# Mutating a nanobody against a deazaflavin-dependent oxidoreductase

The target is a deazaflavin-dependent oxidoreductase of the nitroreductase family: MSNDLVITTVGRKTGRPRTTTHFYGEDRGHLVLVGPGSEAGPHLPGWYRDLMVNPDAEVRVDGRTLRVRAHTARGAERRQLWKKLVAREPVYQRYADAARGEIPVVVLEETA

The starting nanobody, numbered sequentially along its chain: QVQLVESGGGLVQAGGSLRLSCAASGRTFSIDFMGWFRRAPGKEREFVATILWSLGLPFYTDSVKGRFTISRDHAKNTVSLQMNSLRPEDTAVYYCAAVTIRPGYEGYPPYQYWGQGTRVTVSA

Modelled complex:
């Protein structure tokens, strides 16, 4: 799909690179990943768990290759971002409705 | 077909340093990851370090972080492993490995090309 990126994270257990294809959103020039809700199982996806240990990654999107640093949006940042994401793409609300807990919203900031 | 040639192995005392090099030839412009694995006597081959060729993002196994540095020379299709603060447990045959990742692949790189290996011995 045209809304996909490829992210390469540092494997949390092995240090090996892990490559994942994922849909994404965008806010103020930043790429945003929305993690699956708790309905996707008792465990969060590997790419998210990797980023929690090592937030540095490479993304390939729209013919561009970027080095990024991830952070999970929280509090006011998450609320503001979530409102914008759902307004542009209502499917995000359906992901949230299916989840038992708050789904992660991960911001990817281009570094160098 | 990609061919990999390692160099730089040898004998060194614990605490010392060595620099391994691996030159790739053939269809190298398509390589996505290039790096190092090692096989110690009586053990299975293990991951050491690799570099994502596009922007040079490095990856390391935990036991070598802070001691080993992987780097690439994009123009010469060469990857190097600077090994500092060497320990006897770093003794192994070190293999250069490379892979091209097909679009849509998910998971760890399935390395396709391998060198013949270079021996590193770290004496106590």
């Amino acid at each position: 799909m045209s809304n996909d990126l490829v992210i390469t994270t540092v494997g949390r257990k092995t240090g090996r690179p892990r490559t994942t294809t994922h849909f994404y959103g965008e806010d103020r020039g930043h790429l945003v990943l929305v993690g699956p809700g708790s309905e996707a199982g008792p465990h969060l996806p590997g790419w998210y768990r990797d980023l929690m240990v090592n937030p540095d990654a490479e993304v390939r999107v729209d013919g561009r290759t970027l080095r990024v640093r991830a952070h999970t949006a929280r509090g006011a940042e998450r609320r503001q971002l979530w409102k914008k994401l759902v307004a542009r793409e209502p499917v995000y609300q359906r992901y949230a409705d299916a989840a038992r807990g708050e789904i992660p919203v991960v911001v990817l900031e281009e570094t160098a | 077909q990609v061919q990999l040639v390692e160099s730089g192995g040898g004998l060194v005392q614990a605490g010392g340093s060595l620099r391994l090099s691996c030159a790739a030839s053939g269809r190298t412009f398509s390589i996505d990851f290039m790096g190092w694995f090692r096989r110690a006597p009586g053990k299975e081959r293990e991951f050491v370090a690799t570099i994502l060729w596009s922007l040079g993002l490095p990856f390391y196994t935990d036991s070598v972080k802070g001691r080993f540095t992987i780097s690439r020379d994009h123009a010469k299709n060469t990857v190097s492993l600077q090994m500092n603060s060497l320990r006897p447990e770093d003794t192994a045959v070190y293999y250069c490995a490379a892979v091209t990742i097909r679009p849509g692949y998910e998971g760890y790189p399935p390395y396709q090309y391998w060198g013949q290996g270079t021996r590193v011995t770290v004496s106590a």

All structures and changes in binding here are computational predictions, not laboratory measurements.

## CDR3 and the target strand around Pro17

The first mutant is G104S, at a CDR3 glycine that only grazes the target's Thr21. Next to the starting design, our incumbent, it is predicted to bind worse. It cannot be placed reliably on the target, so contacts offer no explanation, though the loop may need glycine's flexibility.

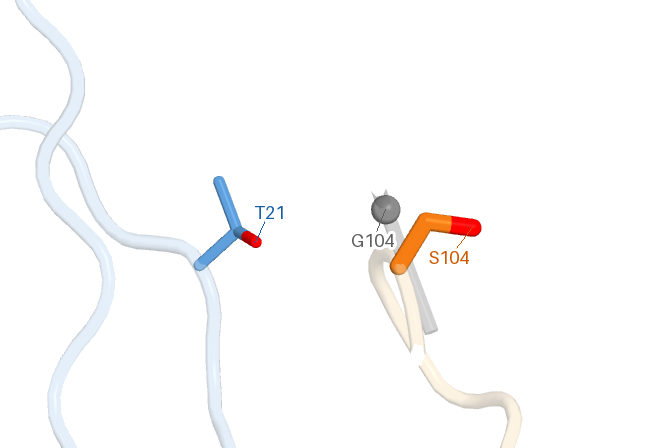
G104S overlaid on the incumbent's pose near target Thr21, with the old side chain gray, the new one orange and target residues blue. The close-ups each come from a single predicted structure, whose polar contacts are dashed; the text goes by what most predictions agree on, which may be fewer bonds.

P109A replaces a CDR3 proline that rests against the target's Pro17. In silico, it should raise affinity greatly, and it becomes the incumbent. Ala109 makes a backbone-to-backbone hydrogen bond with Pro17. Proline has no amide hydrogen to donate, so replacing it plausibly lets the loop pair with the target strand. The whole pose also shifts: the binder's Phe47, for example, leaves target Arg16 for Lys13 and Thr14.

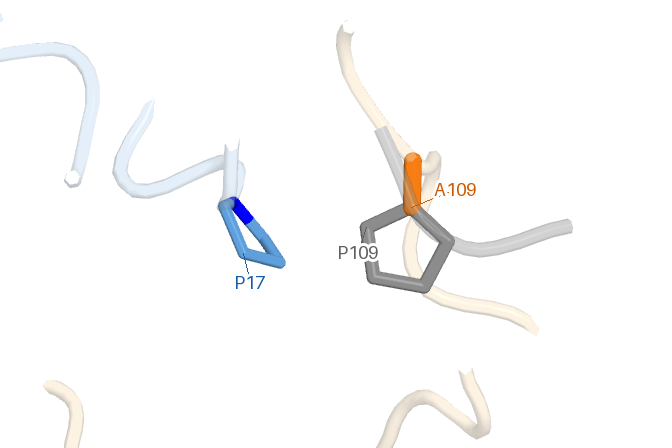
P109A beside target Pro17.

F59Q and Y108Q come together. Phe59, in CDR2, touches target Val10, Asn54 and Asp56, while Tyr108, in CDR3, lies along target Arg16, Pro17 and Arg18 and hydrogen-bonds to Asp50. In the prediction, this mutant looks like a step backward. Gln59 keeps Val10 and gains a hydrogen bond to Asn54 but loses Asp56, and Gln108 loses Pro17 and Asp50. Less aromatic packing is a likely cause, at either site or both.

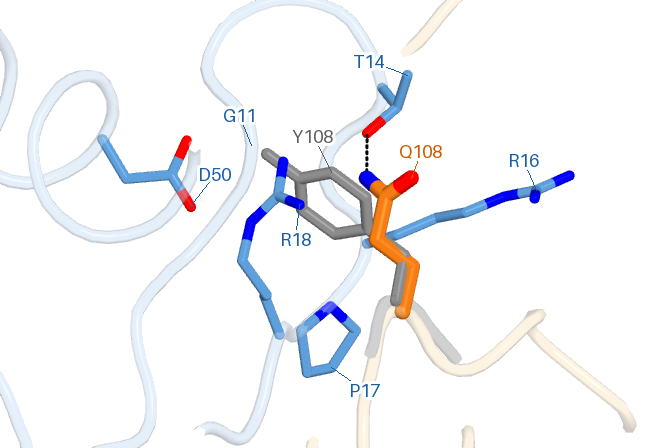
Y108Q among target Arg16, Pro17, Arg18 and Asp50.

A109V with Y111K changes the alanine bonded to target Pro17 and a CDR3 tyrosine that touches target Gly15 and Pro17, hydrogen-bonding to the Gly15 backbone. Against the incumbent, predicted binding is far worse, and no dependable pose emerges. Branched valine might distort the backbone pairing, or lysine might be repelled by the target's Arg16.

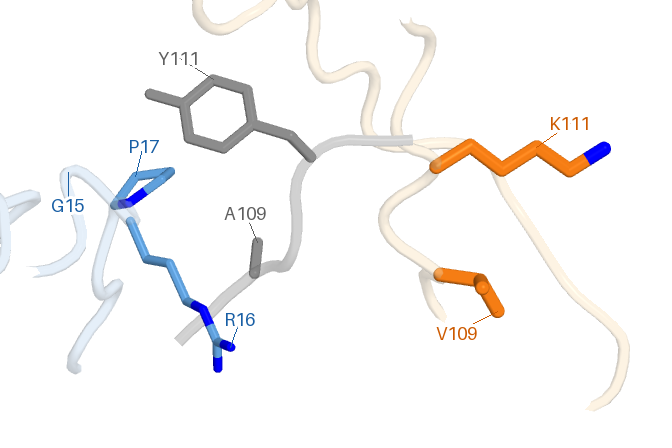
A109V and Y111K overlaid on the incumbent's pose, with target Gly15, Arg16 and Pro17.

## CDR2 and the strands around target Glu58

S54H and L57S alter a serine that hydrogen-bonds to target Glu58 and a leucine lying against target Asp56, Ala57 and Arg67. By computation, the pair should lower affinity sharply. The binding geometry is uncertain, so crowding by histidine and lost leucine packing both remain possible.

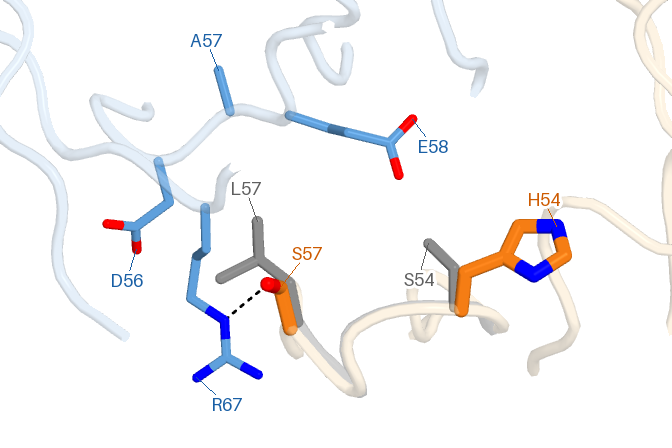
S54H and L57S with target Asp56, Ala57, Glu58 and Arg67.

S54V changes only the serine bonded to target Glu58. As modelled, it looks like a step backward. Valine makes no lasting contact with the target, probably because it has no hydroxyl to offer the carboxylate.

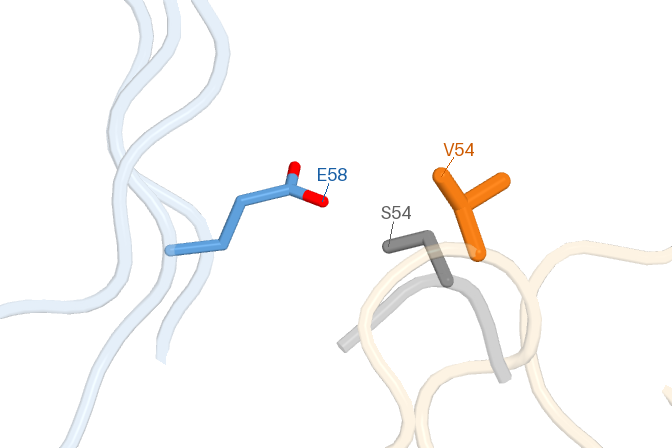
S54V beside target Glu58.

L57K with Y111H replaces the leucine on target Asp56, Ala57 and Arg67, plus the CDR3 tyrosine on target Gly15 and Pro17. Compared with the incumbent, this mutant is expected to bind far worse. There is no trustworthy pose to inspect. Lysine may sit poorly beside Arg67, and histidine may fall short of Gly15, but neither effect is isolated.

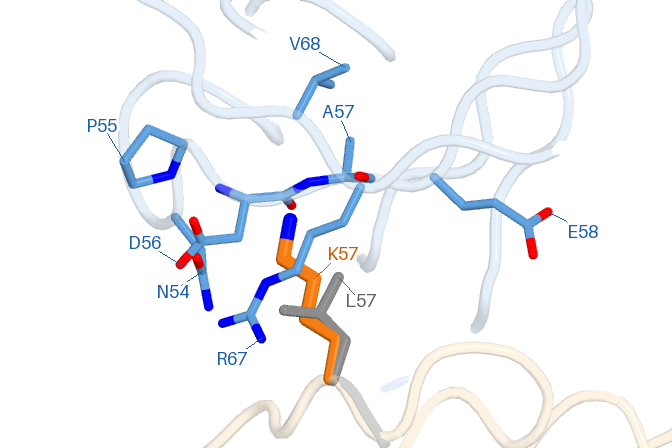
L57K overlaid on the incumbent's pose, near target Asp56, Ala57, Glu58 and Arg67.

F59L swaps the ring that meets target Val10, Asn54 and Asp56 for a smaller hydrophobic group. In silico, affinity should fall steeply, and the nanobody finds no convincing placement. Hydrophobicity alone seems insufficient here. The earlier mutant containing Gln59 suffers less, perhaps because its hydrogen bond partly makes up for the missing ring.

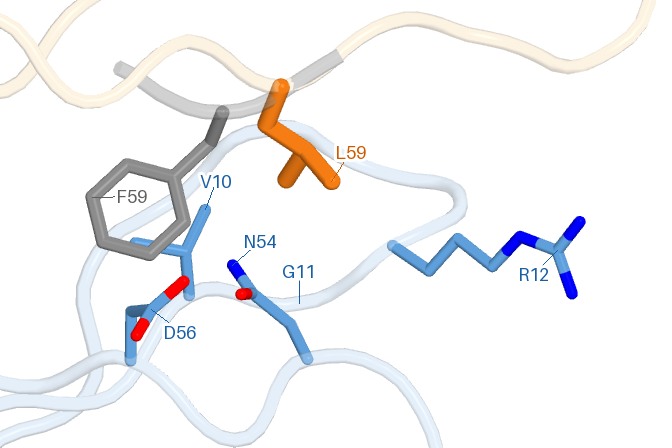
F59L with target Val10, Asn54 and Asp56.

## CDR3 along target Gly15 to Thr21

G107K and Y108L change a glycine whose backbone pairs with target Thr19 and the tyrosine that spans target Arg16 to Arg18 and bonds to Asp50. The prediction looks like a large step backward, with no reliable pose. Lysine could strain the backbone or repel Arg18, while leucine lacks both ring and hydroxyl.

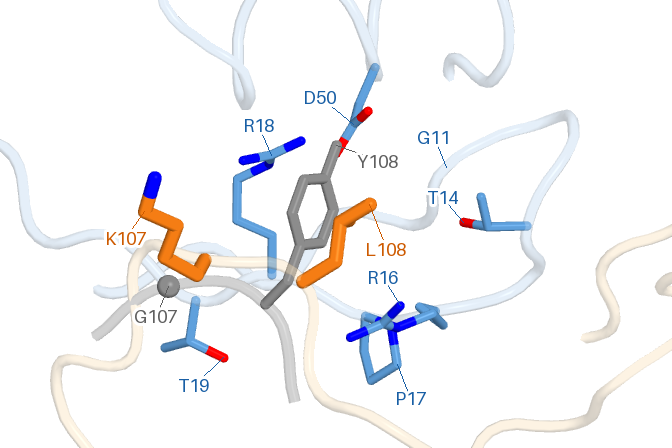
G107K and Y108L with target Arg16, Pro17, Arg18, Thr19 and Asp50.

Y108W enlarges that same tyrosine, which covers target Arg16 to Arg18 and reaches Asp50. Next to the incumbent, the mutant is predicted to bind far worse. Tryptophan still touches both arginines but loses Pro17 and Asp50, and the binder's Leu55 comes off target Thr65. The site seems to suit tyrosine's particular shape and hydroxyl.

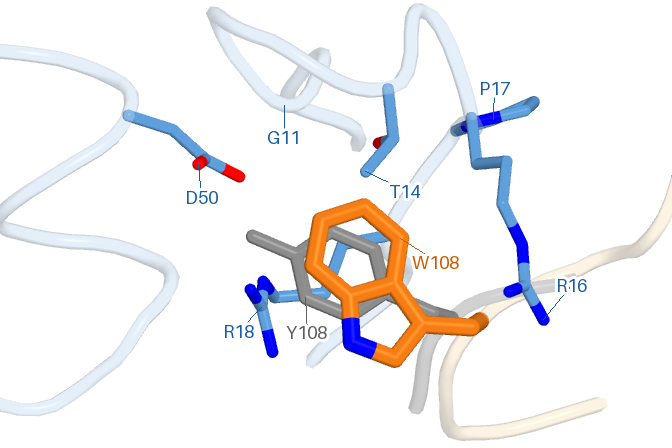
Y108W among target Arg16, Pro17, Arg18 and Asp50.

Y105H changes a tyrosine that hydrogen-bonds to target Thr19 through its own backbone. By computation, it should raise affinity, and it joins P109A in the incumbent. His105 makes the same backbone bond, so the contacts do not explain the gain.

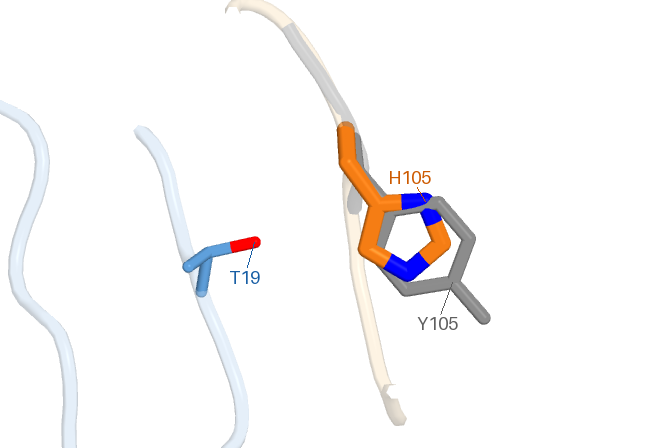
Y105H beside target Thr19.

A109W with Y111L replaces the alanine paired with target Pro17 and the tyrosine on target Gly15 and Pro17. As modelled, it looks like a wash, and the incumbent stays. Trp109 keeps the backbone bond, rests on Pro17 and adds hydrogen bonds to target Arg16 and Thr19, whereas Leu111 only brushes Arg16. Contacts shuffle elsewhere too, and the binder's Ser54 loses its bond to target Glu58. Gains and losses may cancel, but position 109 can apparently hold a large residue in this setting.

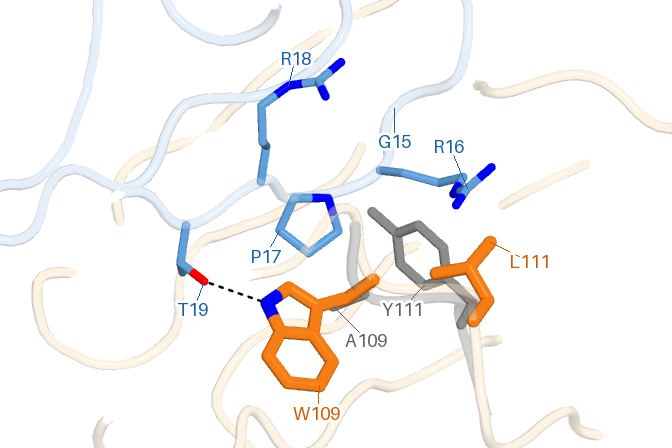
A109W and Y111L along target Gly15 to Thr19.

## CDR1, CDR2 and CDR3 across the target's strands

T50H comes with Y108F. The binder's Thr50, in CDR2, skims target Val10 and Gly15, and in this incumbent's model Tyr108 rests on target Arg16. Relative to the incumbent, computed binding is far worse, and the pose is unresolved. Histidine may be too bulky, or the tyrosine hydroxyl may be missed.

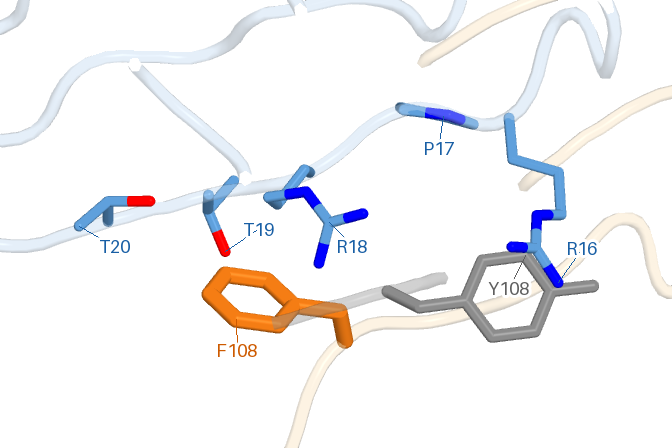
Y108F overlaid on the incumbent's pose, along target Arg16 to Thr20.

F33M and E106Q alter a CDR1 ring lying on target Thr8, Val10 and Pro17, and a CDR3 glutamate that touches target Thr20 and hydrogen-bonds to the backbone and side chain of Thr21. In silico, the pair should raise affinity, and both enter the incumbent. Met33 touches only Pro17, while Gln106 keeps the glutamate's contacts, suggesting that they need no charge. The binder's Leu52 gains target Thr8, and its Leu55 trades target Glu58 for Leu66. These changes give no clear explanation, and neither mutation can be credited alone.

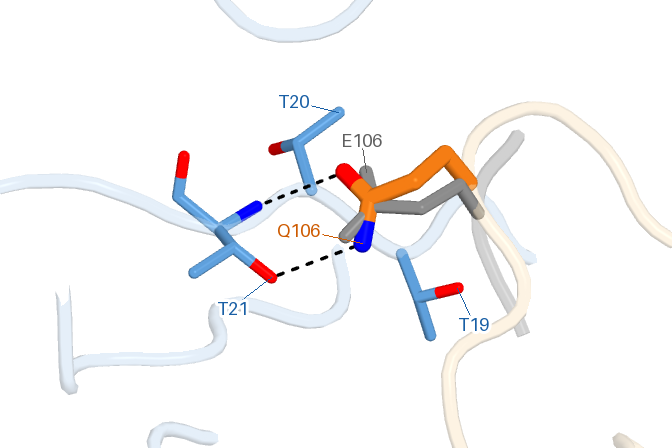
E106Q with target Thr19, Thr20 and Thr21.

T50L enlarges the binder threonine that lightly meets target Val10 and Gly15. In the prediction, it looks like a major step backward. Leu50 does settle against Val10, but the binder's Ile101 and Tyr108 lose target Pro17, and Tyr108 loses its bond to target Asp50. Extra bulk probably displaces CDR3, which would also fit the mutant containing His50.

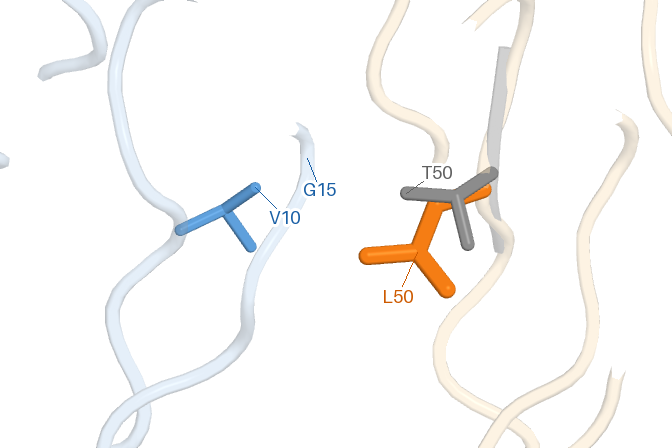
T50L beside target Val10 and Gly15.

L55E puts a charge in place of a CDR2 leucine that lies along target Thr65, Leu66 and Arg67 and bonds to Arg67 through its backbone. Next to the incumbent, it is predicted to bind far worse. No credible pose remains, but the likely cost is lost nonpolar packing, which the nearby arginine's opposite charge apparently cannot offset.

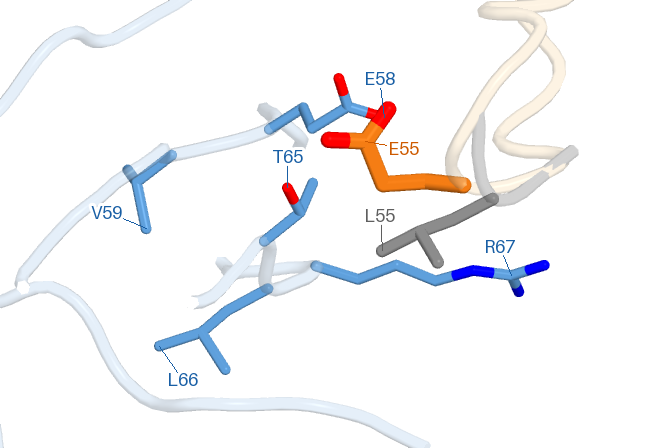
L55E overlaid on the incumbent's pose, near target Thr65, Leu66 and Arg67.

## The whole interface

The best design carries F33M, Y105H, E106Q and P109A, and is predicted to bind far better than the start, with a confidently modelled interface.

Its sequence: QVQLVESGGGLVQAGGSLRLSCAASGRTFSIDMMGWFRRAPGKEREFVATILWSLGLPFYTDSVKGRFTISRDHAKNTVSLQMNSLRPEDTAVYYCAAVTIRPGHQGYAPYQYWGQGTRVTVSA

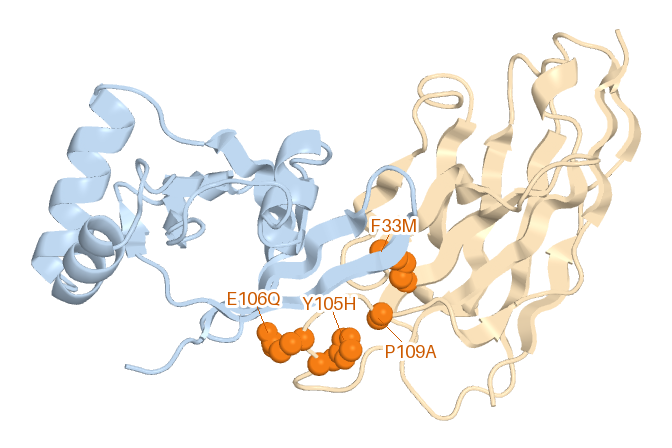
The final complex, with the target pale blue, the binder pale orange and the side chains that differ from the start as orange spheres.

The predictions favor a CDR3 whose backbone bonds to the target strand, through positions 105 and 107 to Thr19 and through 109 to Pro17. Position 109 appears to need a free backbone NH, and alanine suffices. The preferred loop also has glycines at 104 and 107, histidine at 105 and tyrosine at 108, over target Arg16 to Arg18. Gln106 and Met33 are supported only as a pair, and Tyr111 is replaced without predicted cost only alongside Trp109.

In CDR2, the predictions favor small Thr50 and Ser54, leucine at 55 and probably 57, and a phenylalanine ring at 59 against target Val10. They argue against proline at 109, added bulk at 50, a negative charge at 55, and treating similar side chains as interchangeable at 59 or 108.